The target was an ABM domain-containing protein from the PVC group of bacteria, possibly a single domain of a larger chain. Its sequence was: MIEIKTIAEFRVKGDQTEAFRSMLAGALVETRSFEGYKGVDIFEDQEKSVFYELSNWGSHSDYDRYLAWRTEQGIGDLLGPMLGGGFPEGFGVRKFEKADI

The binder was a nanobody, numbered here sequentially along its chain, and it began as: QVQLQESGGGLVQAGGSLRVSCAASGRTFRIYLTAWFRQAPGKEREFLAAMFSNGVTAYGDSVRGRFTISRDYAKNSVDLQLDGLRPEDTAVYYCAALIYLDGGRPGSSKLYWGQGTQVTVSS

Folding the sequences together gives this model.
């Protein structure tokens, strides 16, 4: 069983930063109840209006199901107007396995 | 099967007010989030405000203090009160909602959009 970490980056329009902060907090309610979720930390570069969502998942398949759900849900269309460059250009995500060191 | 319907748009003079409403019809079991956007010709769609089922609200900077999102329990709608309107507020106003369908599980909500309502502010 390989636990994974994801890093999601959201490049937010400057005049939407406060709103995006609230929207992200609300969206995490569903994330926290999704199967395989293990935790999340949010970091913000306030100068550049960039948010980093660092989340932990029980497996690659757990996260893949979550991402597929978010795609089908259509949340990108909801968040896109708040992102610099829109969706998907203002958004990125990477998956990582814990290194054995 | 779920449809969102906006109402309350129209023509108003600068400085005036309008109230736009968003109601869901069809098989609606739980609305997680309702949001308002607008889009003027030649511009990108702009986030205005949102209300979560727990009452938490969010506002875009351009409208904070002038627009107010609220739930109308009598109409079973989420409304956006538009005060202090200016010609640059002229746009089509759209509501969107994340809705859990019948028999839905955590992570089964889906985004729905209304068709939009025109707001025109004359000088």
């Amino acid at each position: 069983m390989i636990e994974i970490k994801t890093i999601a980056e959201f490049r937010v329009k400057g005049d939407q930063t406060e709103a995006f902060r609230s929207m992200l907090a609300g969206a995490l309610v569903e994330t926290r109840s999704f199967e395989g979720y293990k935790g999340v930390d949010i970091f913000e570069d306030q100068e550049k209006s960039v948010f980093y969502e660092l989340s932990n998942w029980g497996s690659h398949s757990d996260y893949d199901r979550y991402l597929a759900w978010r795609t089908e849900q259509g949340i990108g269309d909801l968040l896109g107007p708040m992102l610099g460059g829109g969706f998907p250009e203002g958004f990125g995500v990477r998956k990582f396995e814990k290194a054995d060191i | 099967q779920v449809q969102l319907q906006e109402s309350g748009g129209g023509l108003v003079q600068a400085g005036g007010s309008l109230r736009v409403s968003c109601a869901a019809s069809g098989r609606t079991f739980r609305i997680y989030l309702t949001a308002w956007f607008r889009q003027a010709p030649g511009k990108e769609r702009e986030f205005l405000a949102a209300m979560f089922s727990n009452g938490v609200t969010a506002y875009g900077d351009s409208v904070r203090g002038r627009f107010t999102i609220s739930r109308d329990y009598a109409k079973n709608s989420v409304d956006l009160q538009l005060d202090g309107l200016r010609p640059e507020d002229t746009a089509v106003y759209y509501c969107a909602a994340l809705i859990y369908l019948d028999g839905g599980r955590p992570g089964s909500s889906k985004l729905y959009w209304g068709q939009g309502t025109q707001v025109t502010v004359s000088s």

The site was mostly helical. One stretch of the target ran from a loop at Lys13 to Gln16 through Ala19, Met23 and Gly26 to Glu30. Another ran from Trp69 through Gln73, Asp77 and Leu78 to Met82. All structures and changes in binding described here were computed, and none was measured.

The first trial, K110Q in CDR3, ranked lower than the starting design. Lysine and glutamine both only grazed target Glu72 and Gln73, so the contacts explained little, although a positive charge near Glu72 may have helped at a distance.

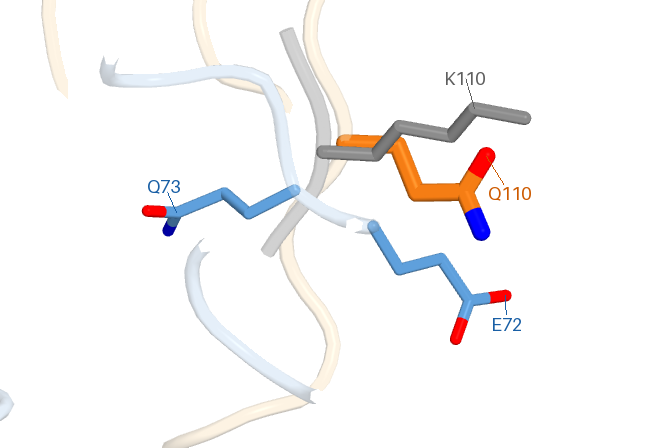
K110Q is shown beside Glu72 and Gln73, with the old side chain gray, the new one orange and target residues blue. These views use one predicted model apiece and draw its polar contacts as dashes; the text follows the consensus of the predictions, so the two can differ.

Trial 2 combined Y32S, Y59F, Y100M and L111F, for a predicted loss. In CDR1, Tyr32 had packed on target Gly26 and hydrogen-bonded to its backbone, and serine did neither. Met100 gave up the tyrosine's packing on target Glu30, while position 59 stayed marginal. Phe111 kept the backbone hydrogen bond to target Gln73 and the contact with Leu78, but lost Gly74 and Asp77. No single substitution could be blamed.

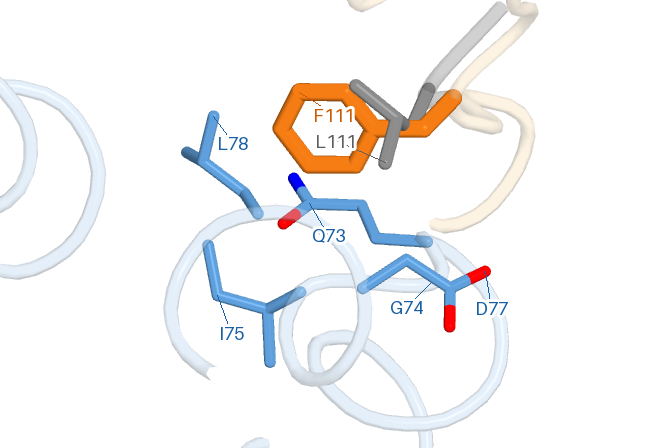
L111F is shown with target Gln73, Gly74, Asp77 and Leu78.

With A58S, L98Y, K110L and L111F, trial 3 ranked far lower. No reliable binding pose emerged, so there were no new contacts to read. Two of the substitutions put rings in place of CDR3 leucines that had both rested on target Leu78, making crowding one possible cause.

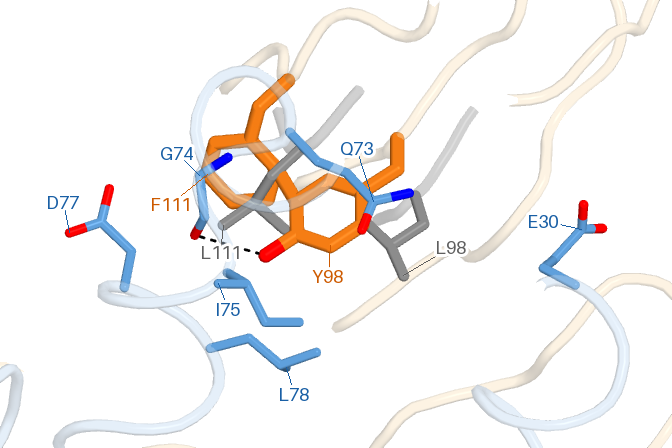
L98Y and L111F are shown near target Gln73, Ile75 and Leu78.

Predicted affinity was also much lower in trial 4, with Y32E, L98F, Y100I and S109N. Glu32 placed a negative charge near target Glu30, Ile100 lost contact with that residue, and Asn109 failed to reproduce the serine's hydrogen bonds to Glu30 and Gln73. Phe98 touched more of the target than leucine had, adding Gly74 and Ile75, but the combination left Glu30 poorly partnered.

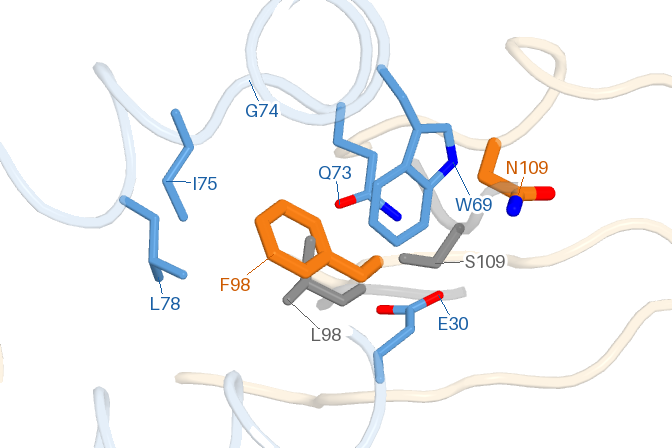
L98F and S109N are shown with target Glu30, Trp69, Gln73 and Leu78.

The modelled interface deteriorated in trial 5, which paired Y32V with L98H. Valine lost the tyrosine's contacts with target Gly26. His98 stayed against target Gln73 but left Leu78, a hydrophobic neighbour that a polar ring would be expected to suit less well.

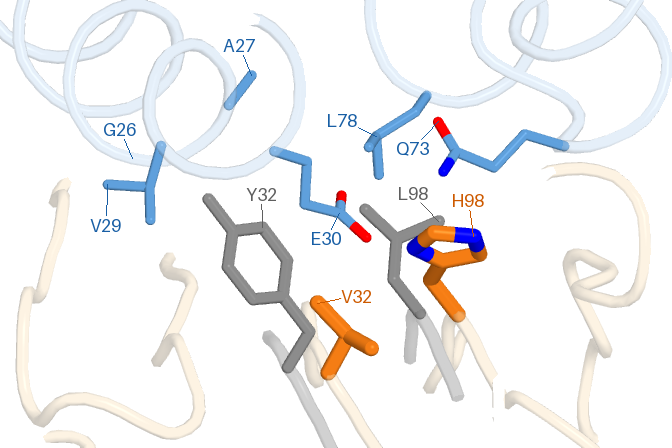
L98H and Y32V are shown with target Gly26, Glu30, Gln73 and Leu78.

Trial 6 brought A50I, Y59N, L98F and G107Y, and ranked lower. Ile50 packed on target Met23, Phe98 added Ile75, and Tyr107 packed on and hydrogen-bonded to target Ser33 and Phe34. Asn59 made no stable contact. Meanwhile the binder's framework lost the salt bridge from Glu44 to target Lys13 and the packing of Arg45 on Pro81. The added bulk may have won local contacts at the expense of the overall fit.

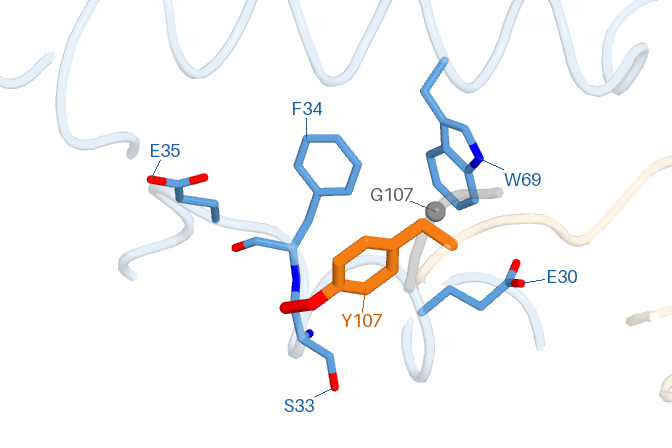
G107Y is shown with target Ser33, Phe34 and Trp69.

Trial 7, V56I in CDR2, gave a predicted gain and became the working design. Neither valine nor isoleucine contacted the target consistently, so the benefit had no direct explanation. Elsewhere, binder Lys110 formed a salt bridge with target Glu72, and binder Pro106 left target Ser33.

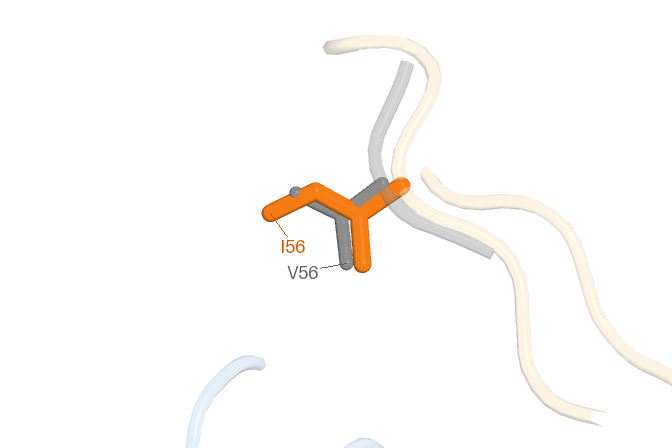
V56I is shown with no target residue near enough to be drawn.

L111M, in trial 8, produced a large predicted loss. Methionine still packed on target Asp77 and Leu78, but the Gly74 contact and the backbone hydrogen bond to Gln73 disappeared. Framework Phe47 also let go of target Gln16. Hydrophobicity alone was evidently insufficient, and leucine's compact, branched shape probably helped seat this end of CDR3.

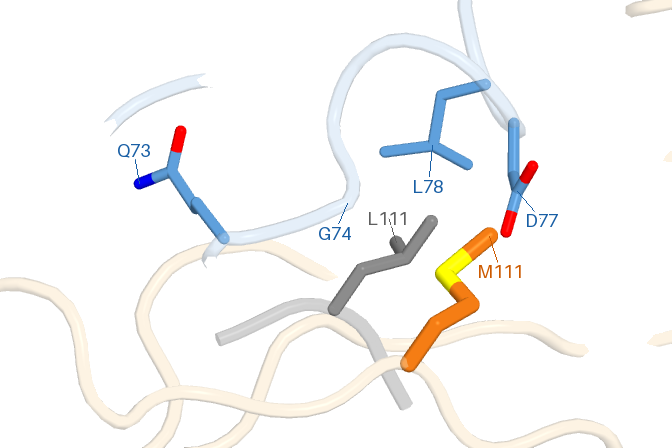
L111M is shown with target Gln73, Gly74, Asp77 and Leu78.

Trial 9 introduced Y32S, L33V, D102P and G104R, ranked higher, and was carried forward whole. Ser32 gave up the hydrogen bond to target Gly26, and Val33 lost the leucine's packing on Met23. Positions 102 and 104 had no stable contacts before or after. The pose shifted, so that binder Arg45 formed a salt bridge with target Asp77 and Phe52 reached Ala19, while the Glu44 bridge to Lys13 broke. Removing an acid and adding an arginine may have suited this acidic site, though neither change was isolated. Tyr32, replaced in three losing trials, had proved dispensable in this combination.

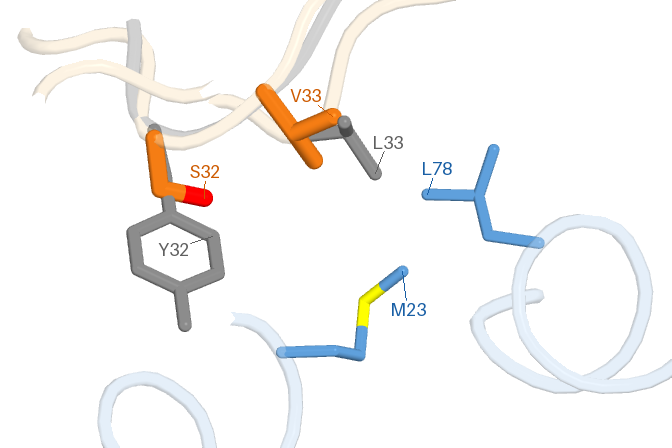
Y32S and L33V are shown near target Met23 and Leu78, with the old binder laid onto the new pose.

A58S alone left the ranking essentially unchanged in trial 10 and was not kept. Serine, like alanine, only brushed target Gln16 and Ala19, and its hydroxyl found no partner there.

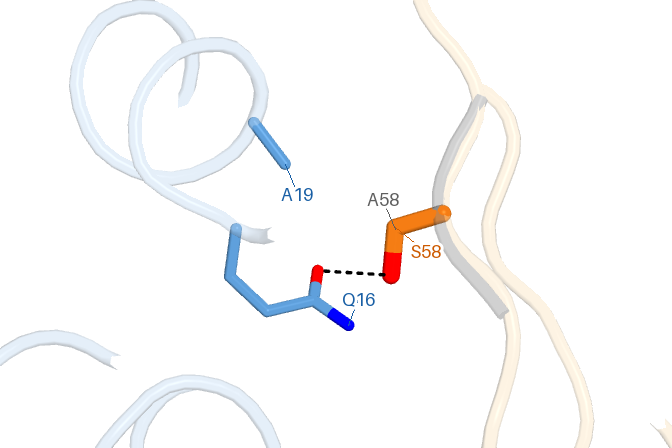
A58S is shown beside target Gln16 and Ala19.

In trial 11, A58L with G107D made predicted affinity much lower. Leu58 packed on target Ala19, but Asp107 lost the backbone hydrogen bonds that glycine had made to target Glu30 and Trp69. Neighbouring binder Ser108 lost its bond to Glu30 too. An acid near Glu30 could have displaced the loop, although the larger residue at 58 may have contributed.

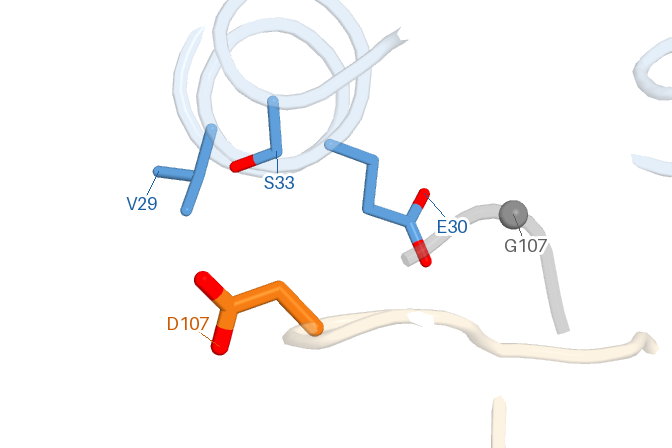
G107D is shown near target Val29, Glu30 and Ser33, with the old binder laid onto the new pose.

The modelled interface improved in trial 12, with S53R and A58S, and both entered the working design. Arg53 made no stable contact, but the pose shifted and Ser58 now hydrogen-bonded to the backbone of target Ala19. Binder Arg45 lost its salt bridge, while three original framework contacts returned: Phe37 with target Pro81, Glu44 with Lys13, and the Phe47 backbone with Gln16. Since A58S alone had been neutral, the gain appeared to need Arg53, either by itself or together with the serine.

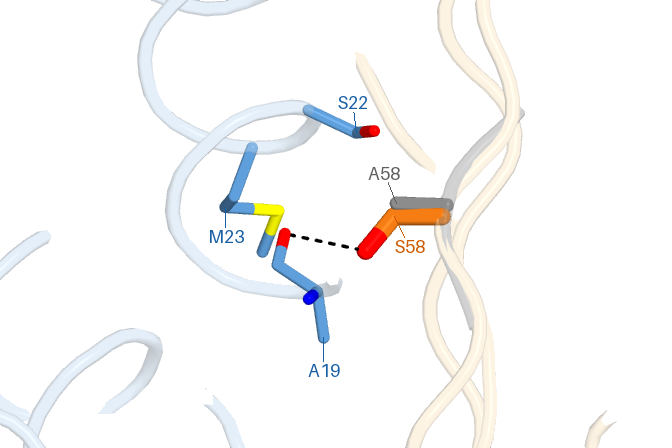
A58S is shown with target Ala19, Ser22 and Met23, with the old binder laid onto the new pose.

Trial 13 restored two starting residues through I56V and S58A, at a predicted loss. In the current pose Ile56 had packed on target Ala25 and Gly26, which the shorter valine did not reach. Ala58 touched target Ala19 but had no hydroxyl to bond with it. The pair therefore mattered, though their shares were not separated.

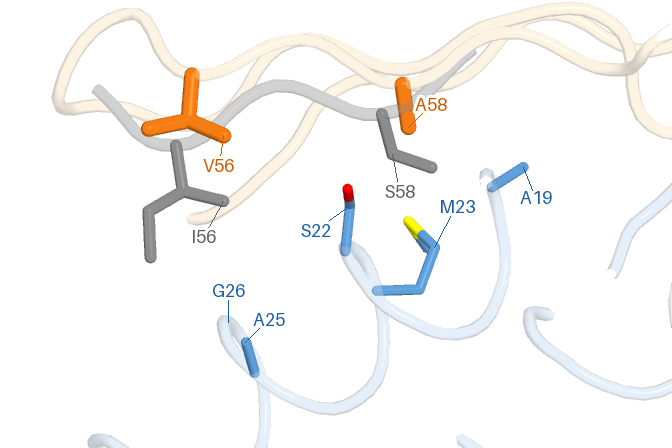
S58A and I56V are shown with target Ala19, Met23, Ala25 and Gly26.

L98W ranked far lower in trial 14. Tryptophan kept the leucine's contacts with target Gln73, Ile75 and Leu78, and added packing on Ala27 and a hydrogen bond to the Gln73 backbone. However, framework Phe47 lost its hold on target Gln16, and Asp61 its backbone bond to Asp15. The large ring probably wedged the binder away from that loop.

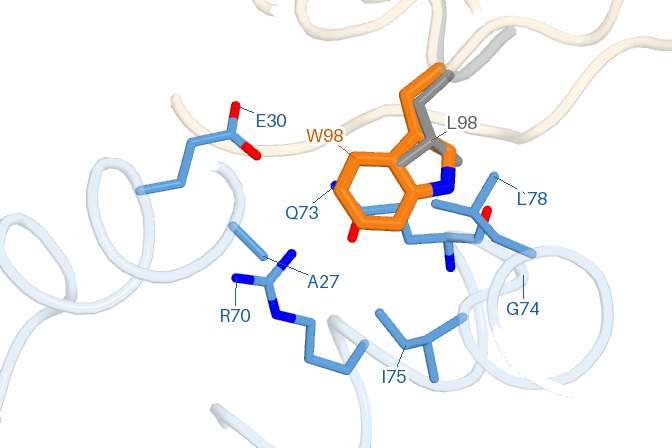
L98W is shown with target Ala27, Gln73, Ile75 and Leu78.

Trial 15 made S32Y, F52Y, I56S and Y100H, and the predicted loss was large. Tyr32 packed on target Glu30, but His100 lost the tyrosine's packing and hydrogen bond there. Tyr52 bonded to the backbone of target Met23 while leaving Gly26 and Ala27, and Ser56 lost Ala25 and Gly26. The pose shifted, breaking the Ser58 bond to target Ala19. Taken together, these more polar residues seemed a poor match for the helix's nonpolar face.

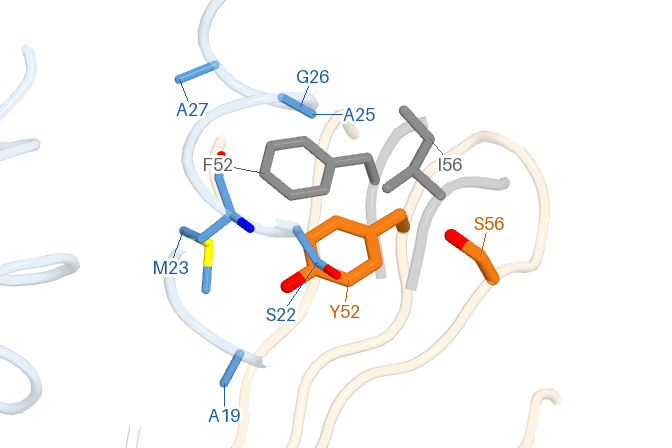
F52Y and I56S are shown with target Ser22, Met23, Ala25, Gly26 and Ala27.

K110R made no appreciable difference to predicted affinity in trial 16, so lysine stayed. Arginine packed on target Glu72, which lysine had only grazed. Set beside the loss with glutamine, this suggested that positive charge mattered more here than close contact.

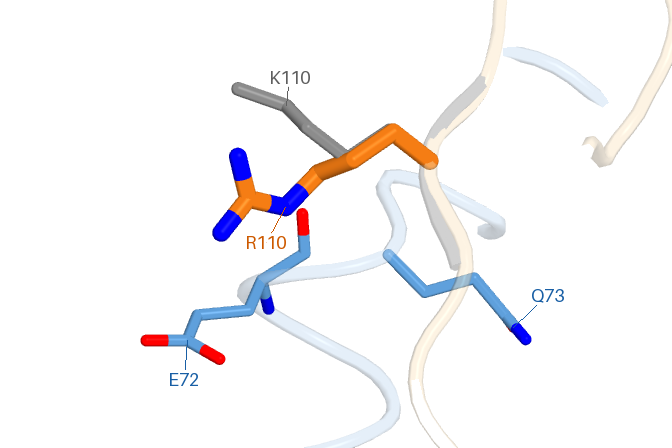
K110R is shown beside target Glu72 and Gln73.

With L98T and K110D, the modelled interface deteriorated sharply in trial 17. Thr98 hydrogen-bonded to the backbone of target Gln73 and kept Leu78, but lost Ile75. Asp110 made a backbone bond to target Asp77, yet reversed the charge beside an acidic surface. The pose shifted, taking binder Phe47 off target Gln16 and Ile56 off Ala25.

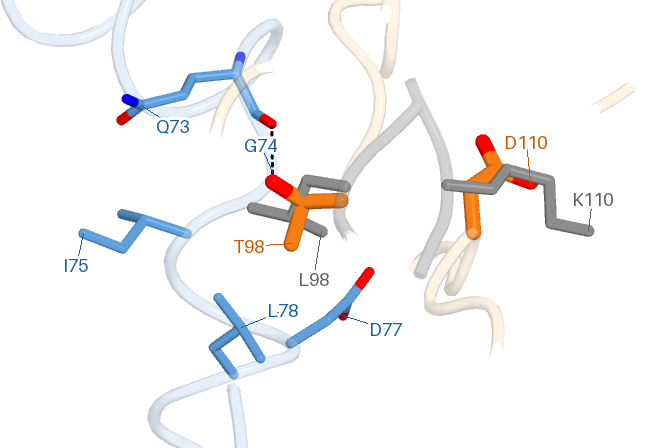
L98T and K110D are shown with target Gln73, Ile75, Asp77 and Leu78, with the old binder laid onto the new pose.

The best design was therefore that of trial 12, carrying Y32S, L33V, S53R, V56I, A58S, D102P and G104R. It ranked far higher than the start, with a confidently predicted interface that included a salt bridge from binder Arg105 to target Glu72. Its sequence was: QVQLQESGGGLVQAGGSLRVSCAASGRTFRISVTAWFRQAPGKEREFLAAMFRNGITSYGDSVRGRFTISRDYAKNSVDLQLDGLRPEDTAVYYCAALIYLPGRRPGSSKLYWGQGTQVTVSS

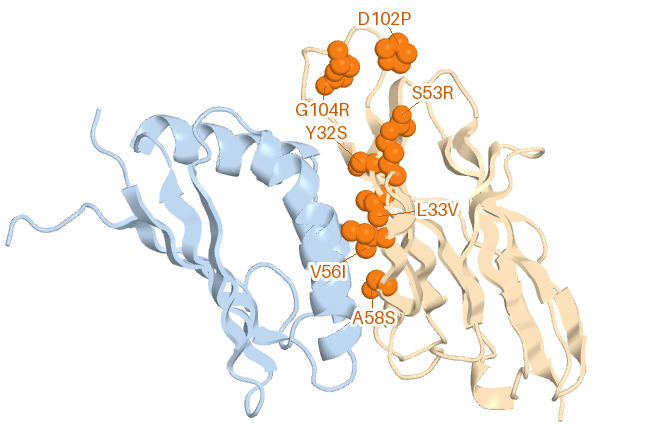
The final complex is shown with the target pale blue, the binder pale orange and the side chains that differ from the start as orange spheres.

Overall, the predictions favored a binder that held both stretches of the site at once. Against target Gln73 to Leu78, they favored leucines at 98 and 111, since every design replacing either ranked lower. Along target Ala19 to Ala27, the best design offered nonpolar Phe47, Phe52 and Ile56, with a small hydroxyl at 58 to meet the backbone. Tyr100, Gly107 and Ser109 supplied hydrogen bonds to target Glu30, Trp69 and Gln73 respectively, and framework Glu44, Phe47 and Asp61 held the Lys13 to Gln16 loop. A basic residue was preferred at 110. The predictions argued against new acids near target Glu30 and Glu72, and against bulky side chains that gained local contacts while loosening the framework's grip.